# Side-chain requirements for a minibinder against RadC

The binding site on the DNA repair protein RadC from Desulfobacterales bacterium CG23_combo_of_CG06-09_8_20_14_all_51_8 poses a problem of mixed chemistry. Its largely helical surface sets nonpolar side chains among basic and acidic ones, so a binder must cover the former while accommodating both kinds of charge. All structures and outcomes here are computational predictions, and none comes from an assay.

Target sequence: MEKIYLDDFPGTKYRVSLIRESNDASEWMPLSNPKDVFEYIKPLQDKDREYFVAIFLNTKNVPLGVNLVSIGDLTRSTVHPRETFKAAILASACSLVFAHNHPSGSPTPSDCDIQITKRLKDAGELLGIPVHDHIIVGNDCYYSFRESGQI

Starting 93-residue minibinder: RRRFDDDDDDGGYDDVELVLEWDEDGDDLEIRLYDDGDELFDDDVSDDDEFFDAIAEIRAILRRRYERVFYVEIAVDEDGNRVTVRFRARRRR

This is the structural model for those sequences.
């Protein structure tokens, strides 16, 4: 079993990780809707900082793995899409879902969240790796850009 | 009707390539766009705003130049630092 631990990046760093598709897709259920995504990345709700992740999906919407895109920005923005798309391509991801938490517990998107979502969608479209959704995790709740018609 | 539109086969579609090349450190990315080998765009990207700006400019180029764009494939070099996205694209008339 190969897994990326979000706790491996506690605090101030990000890294690009390659997630190899294994023939054990049976380890994870397809993420067919926003609620499935929320349950999959629900541990983000417990983080005391903002974590931004990319979930790499295969053709059946089964997660190949999770790439940590940024560690919460205590002083500056840390979303690194150029590194995320490289990792997704190398992992042979067919599509992406992004997720991040708000430590406040409110899943309401900021203007910055809206802007980055559009930028990520446009990049994914150009690169042939569609972005299916962006999920914001709050306390036992979520906001889905797809459900809100914003993606 | 089967494909028999000779203009589409012979001169209606171009081979368009988008090339992304990261340096070994992953700090810098060069993004290039070609139409049948002719360079349409080339930019060095060192931060995420520049990345998004390059994406936006390339998307604008494609919208201006082509009425139809088909995604064909993505190829990665053996080192994983060069990615080529290939399209077939029909020019605007």
């Amino acid at each position: 079993m190969e897994k990326i631990y979000l706790d491996d990046f506690p605090g101030t760093k990000y890294r690009v990780s390659l997630i190899r598709e294994s023939n054990d897709a049976s380890e994870w259920m397809p993420l067919s809707n926003p609620k499935d995504v929320f349950e999959y990345i629900k541990p983000l709700q417990d983080k005391d900082r903002e974590y931004f992740v990319a979930i790499f999906l295969n053709t059946k919407n089964v997660p190949l793995g999770v790439n940590l895109v940024s560690i919460g920005d205590l002083t500056r923005s840390t979303v690194h899409p150029r590194e995320t798309f490289k990792a997704a391509i190398l992992a042979s991801a067919c599509s992406l879902v992004f997720a991040h938490n708000h430590p406040s517990g409110s899943p309401t998107p900021s203007d910055c969240d809206i802007q980055i979502t559009k930028r990520l969608k446009d990049a994914g479209e150009l690169l042939g790796i569609p972005v299916h959704d962006h999920i914001i995790v709050g306390n036992d709740c979520y906001y889905s850009f797809r459900e809100s018609g914003q993606i | 009707r089967r494909r028999f539109d000779d203009d589409d086969d012979d001169g209606g579609y171009d081979d368009v390539e988008l090339v992304l090349e990261w340096d070994e450190d992953g700090d810098d990315l060069e993004i290039r766009l070609y139409d049948d080998g002719d360079e349409l765009f080339d930019d060095d990207v060192s931060d995420d705003d520049e990345f998004f700006d390059a994406i936006a400019e390339i998307r604008a180029i494609l919208r201006r130049r082509y009425e139809r764009v088909f995604y064909v494939e993505i190829a990665v070099d053996e080192d994983g630092n060069r990615v080529t996205v290939r399209f077939r694209a029909r020019r605007r008339r």

Each step makes several replacements in the parent sequence, the best design up to that point. Replaced residues always belong to the binder.

## The binder helix and its neighbouring strands

Step 1 puts tyrosine in place of Phe51, leucine in place of Phe52 and isoleucine in place of Phe87. Predicted binding drops sharply. In the parent helix, Phe51 lies against target Pro81, Arg82, Phe85 and Ala123, and Phe52 against target Pro81, Ile116, Arg119 and Leu120. The variant has no reliable pose, but adding a hydroxyl and removing a ring may disturb this packing.

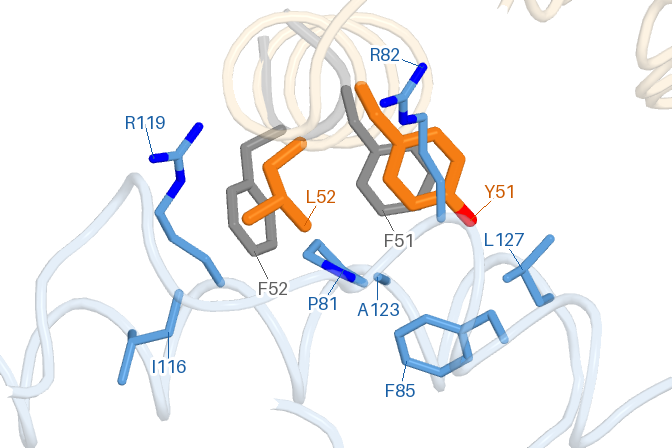
Tyrosine in place of Phe51 and leucine in place of Phe52, with old side chains gray, new ones orange, and target residues including Pro81, Phe85 and Arg119 blue. These views use one predicted model apiece and draw its polar contacts as dashes; some don't hold up in repeat predictions, and the text doesn't count them.

Step 2 puts serine in place of Asp48, methionine in place of Val83 and tryptophan in place of Phe87. The prediction is weaker binding. Serine keeps the helix's contact with target Pro81 but loses the hydrogen bond to His80 and the salt bridge to Arg82. On strand 5, Met83 and Trp87 add packing with target Leu127 and Leu126, respectively, apparently without compensating.

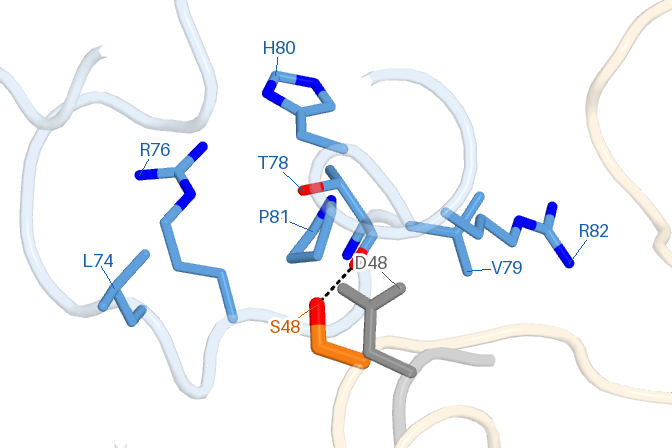
Serine in place of Asp48, near target His80, Pro81 and Arg82.

Step 3 introduces tyrosine in place of Trp22, glycine in place of Arg59 and arginine in place of Val85. Computed affinity comes out far behind that of the parent sequence. Tyr22 and Arg85 both gain hydrogen bonds to the target backbone, but glycine removes the salt bridges to target Asp122 and Glu125. That loss, with glycine's tendency to destabilize helices, plausibly outweighs the gains.

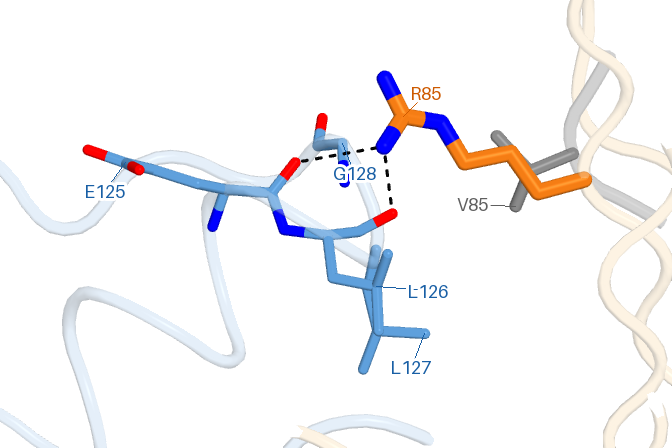
Arginine in place of Val85, near target Glu125, Leu126 and Leu127.

Step 4, with leucine in place of Asp27, arginine in place of Asp49 and aspartate in place of Phe51, is notable for severely impairing predicted binding. The variant cannot be placed with confidence. Arg49 may repel target Arg119, formerly a salt-bridge partner, while Asp51 would bring charge to the patch that phenylalanine covers.

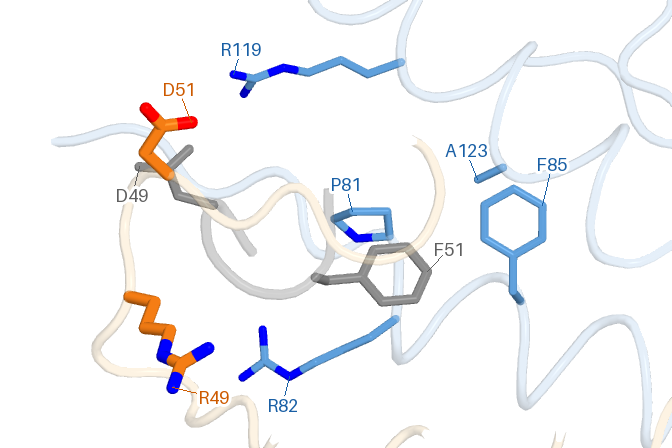
Aspartate in place of Phe51 and arginine in place of Asp49, overlaid on the parent pose near target Phe85 and Arg119.

If step 5 puts tyrosine in place of both Leu29 and Phe52, and methionine in place of Phe87, binding is expected to weaken greatly. No dependable pose emerges. Binder Leu29 and Phe87 only graze the target in the parent, so the added hydroxyl at the well-packed position 52 is a possible cause, though it is not isolated.

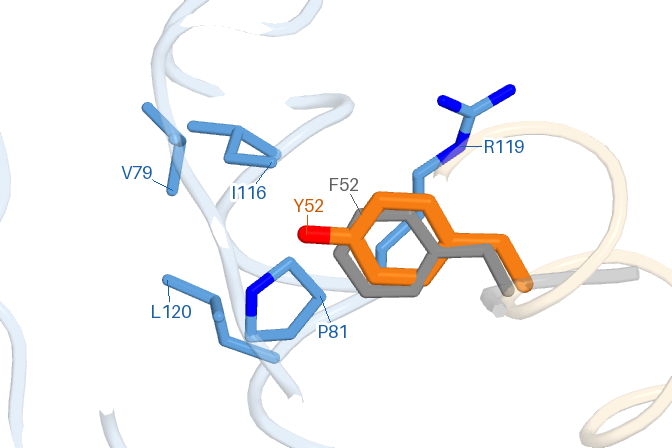
Tyrosine in place of Phe52, near target Pro81, Ile116 and Leu120.

When step 6 applies valine in place of Leu20, alanine in place of Asp48 and serine in place of Asp49, modelled binding weakens greatly. The shorter Val20 on strand 1 no longer reaches target Leu127, and the helix loses its polar links to target His80, Arg82 and Arg119. Removing both carboxylates probably leaves this basic patch poorly matched.

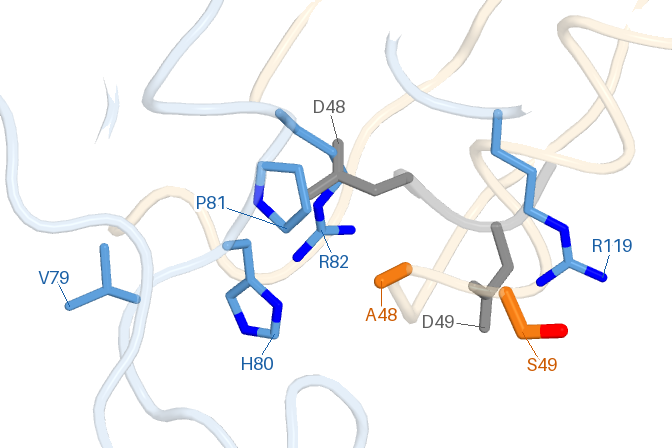
Alanine in place of Asp48 and serine in place of Asp49, near target His80, Arg82 and Arg119.

In step 7, given lysine in place of Leu20, serine in place of Asp47 and asparagine in place of Asp48, predicted binding drops steeply. The bound arrangement is uncertain. Lysine would put a charge beside target Leu127, and asparagine, although similar to aspartate in shape, cannot form the salt bridge with target Arg82.

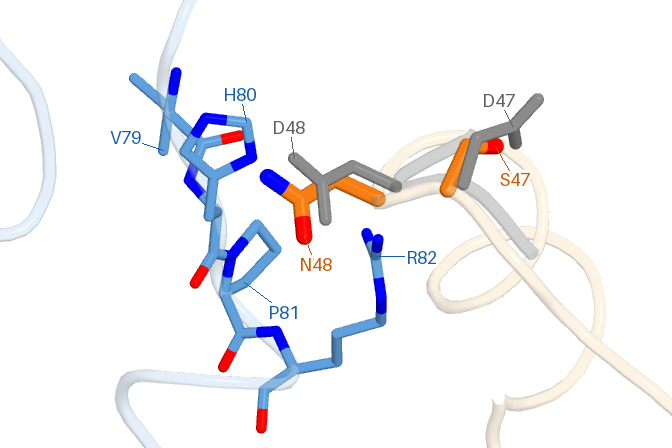
Asparagine in place of Asp48 and serine in place of Asp47, overlaid on the parent pose near target His80 and Arg82.

## The strands facing target Leu126 to Gly128

Step 8 puts phenylalanine in place of Leu18, leucine in place of Tyr71 and tryptophan in place of Asn81. The prediction is much weaker binding. Phe18 adds contact with target Leu127, but Leu71 on strand 4 loses tyrosine's packing and its hydrogen bond to that residue's backbone. In a binder loop, Trp81 rests against target Lys86 without asparagine's hydrogen bond. These losses may act together.

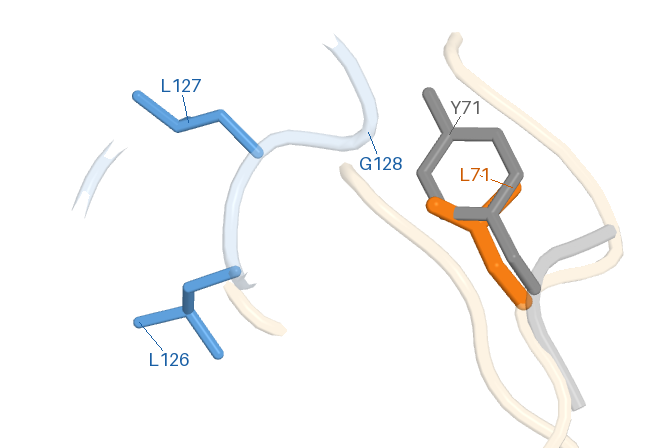
Leucine in place of Tyr71, near target Leu127 and Gly128.

Step 9 introduces valine in place of Tyr71, isoleucine in place of Val85 and tyrosine in place of Phe87. Computed affinity comes out ahead, and this variant becomes the parent sequence. Two marginal positions on strand 5 now engage: Ile85 meets target Leu127, while Tyr87 lies against target Leu126 and hydrogen-bonds to its backbone. The added methyl group and hydroxyl plausibly supply the necessary reach. Val71 keeps contact with target Gly128 without the old hydrogen bond, so losing that bond is unlikely to explain step 8 alone.

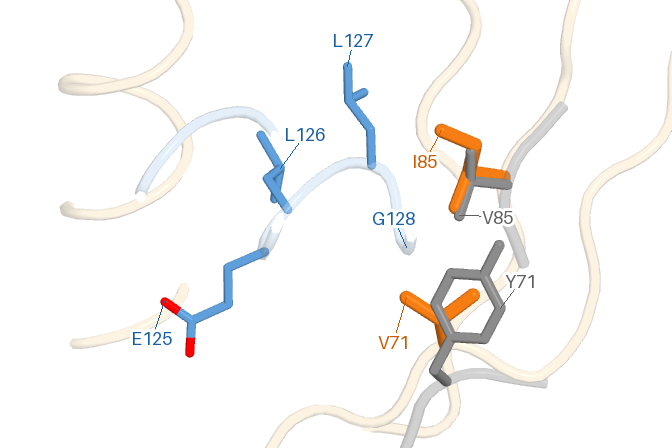
Valine in place of Tyr71 and isoleucine in place of Val85, near target Leu126, Leu127 and Gly128.

## The helix face and its charged borders

Step 10, with serine in place of Asp47, tryptophan in place of Phe52 and glutamate in place of Phe70, is notable for improving predicted binding. All three replacements are carried forward. Trp52 covers target Pro81, Arg119 and Leu120, a surface that may suit its broader ring. Ser47 only brushes target Arg82, and Glu70 makes no lasting contact. Binder Asp49 now pairs with target Arg76 instead of Arg119. With contacts both gained and lost, the cause remains unclear.

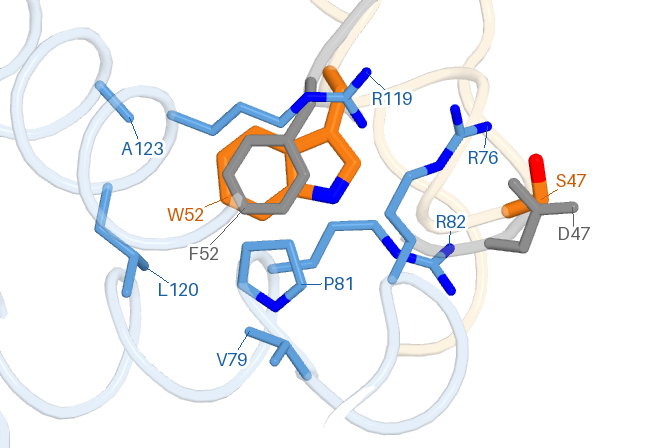
Tryptophan in place of Phe52 and serine in place of Asp47, near target Pro81, Arg82, Arg119 and Leu120.

If step 11 puts tyrosine in place of Leu20 and glutamate in place of both Asp49 and Arg59, binding is expected to weaken greatly. Glu49 retains the salt bridge to target Arg76, and Tyr20 adds a hydrogen bond to the backbone of target Leu127. Glu59, however, exchanges arginine's salt bridges for a like charge beside target Asp122, a likely source of repulsion. Binder Asn81 also loses its hydrogen bond to target Lys86.

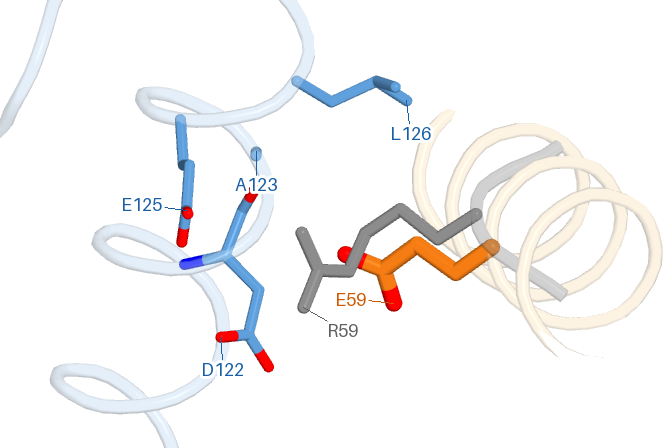
Glutamate in place of Arg59, near target Asp122 and Glu125.

When step 12 applies glutamate in place of Ser47, tryptophan in place of Phe51 and lysine in place of Trp52, modelled binding weakens greatly. Without a trustworthy pose, the explanation is tentative: tryptophan may crowd position 51, and lysine lacks the flat surface that covers target Pro81 and Leu120.

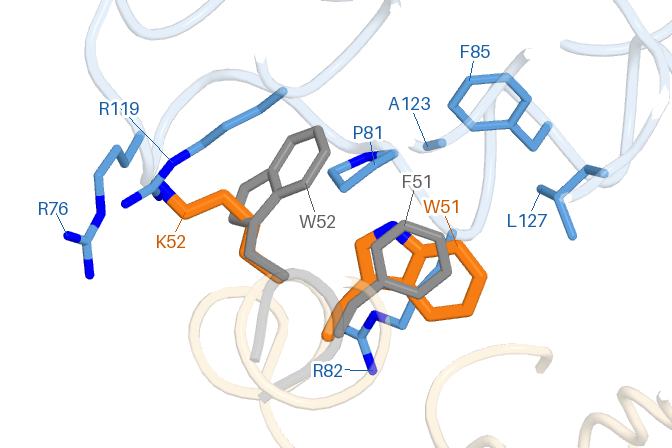
Tryptophan in place of Phe51 and lysine in place of Trp52, overlaid on the parent pose near target Pro81, Phe85 and Arg119.

## The surface around target Phe85, Lys86 and Ile89

In step 13, given arginine in place of Trp22, isoleucine in place of Ser47 and serine in place of Gly80, predicted binding drops sharply. The complex is not reliably modelled. In the parent, Trp22 on strand 1 lies against target Lys86, which arginine could repel. The two loop positions make little contact, although replacing glycine might strain the binder's backbone.

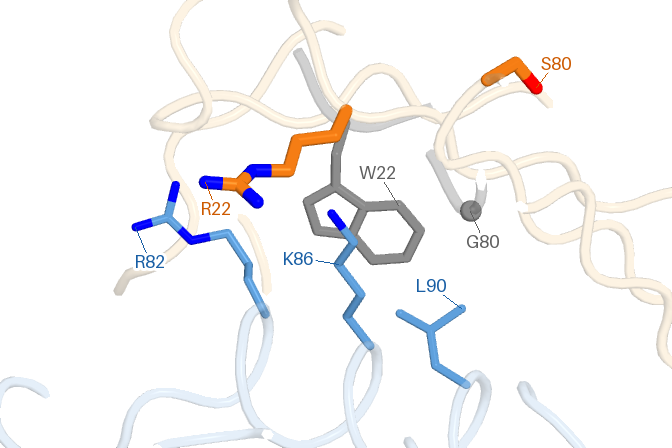
Arginine in place of Trp22 and serine in place of Gly80, overlaid on the parent pose near target Arg82, Lys86 and Leu90.

Step 14 puts phenylalanine in place of Leu20, methionine in place of Phe51 and alanine in place of Leu62. The prediction is much weaker binding. Phe20 still meets target Leu127, but Met51 loses target Phe85, suggesting that ring-to-ring packing matters. Ala62 gives up a faint contact with target Leu126, and binder Tyr87 also ceases to pack there.

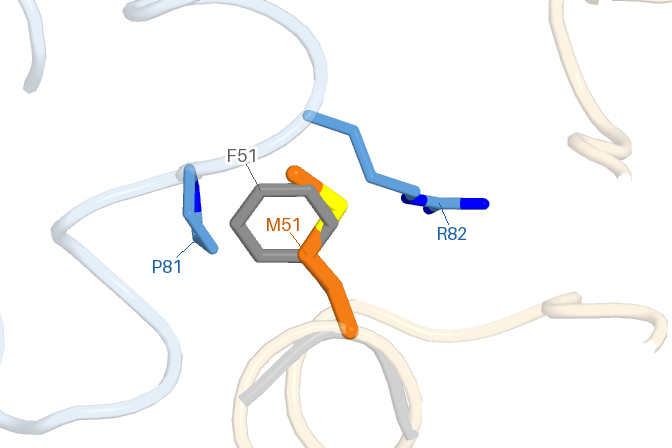
Methionine in place of Phe51 near target Pro81 and Arg82, with the parent overlaid on the variant's pose.

Step 15 introduces tyrosine in place of Val71, threonine in place of Ile74 and isoleucine in place of Val83. Computed affinity comes out about even, and the parent sequence is retained. Tyr71 touches target Gly128 without recovering its original hydrogen bond, and Ile83 preserves contact with target Ile89. Thr74 packs less and Tyr87 loses its packing with target Leu126, perhaps offset by binder Val76 reaching target Leu90.

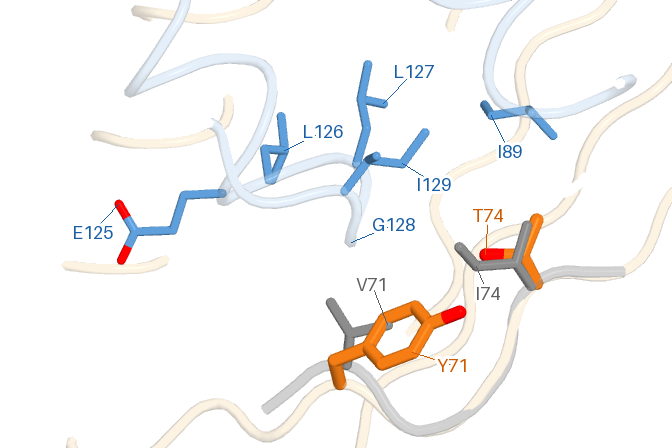
Tyrosine in place of Val71 and threonine in place of Ile74, near target Ile89, Leu127 and Gly128.

## The whole interface

The best design comes from step 10 and differs from the start at Ser47, Trp52, Glu70, Val71, Ile85 and Tyr87. Its interface is confidently modelled, and it is predicted to bind better than the starting design.

Final sequence: RRRFDDDDDDGGYDDVELVLEWDEDGDDLEIRLYDDGDELFDDDVSSDDEFWDAIAEIRAILRRRYERVEVVEIAVDEDGNRVTIRYRARRRR

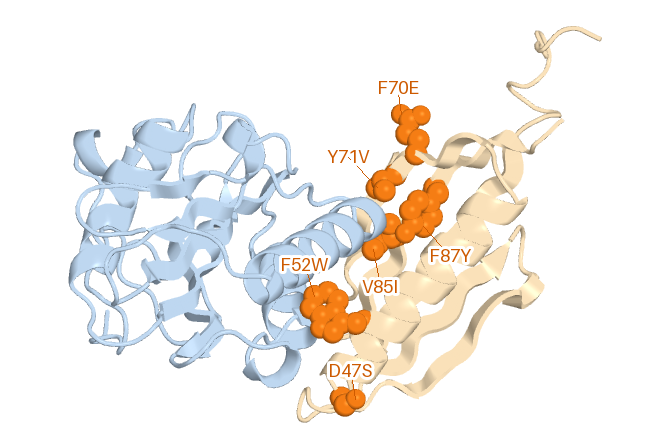
The final complex, with the target pale blue, the binder pale orange and side chains that differ from the start as orange spheres.

Because no replacement is tested alone, the preferences at each position are inferences. On the binder helix, the predictions favor phenylalanine at 51 and tryptophan or phenylalanine at 52, covering target Pro81, Phe85 and Leu120. Complementary charges flank this pair: aspartates at 48 and 49 face target Arg82 and Arg76, and arginine at 59 faces target Asp122 and Glu125.

Elsewhere on the binder, they favor Leu18, Leu20, Ile85 and Tyr87 around target Leu126 and Leu127, with Trp22 and Asn81 at target Lys86. Position 71 tolerates valine or tyrosine, and position 83 valine or isoleucine. The predictions argue against putting charge at binder positions 20, 22, 51 or 52, neutralizing Asp48, or removing the positive charge at 59, even when new contacts form elsewhere.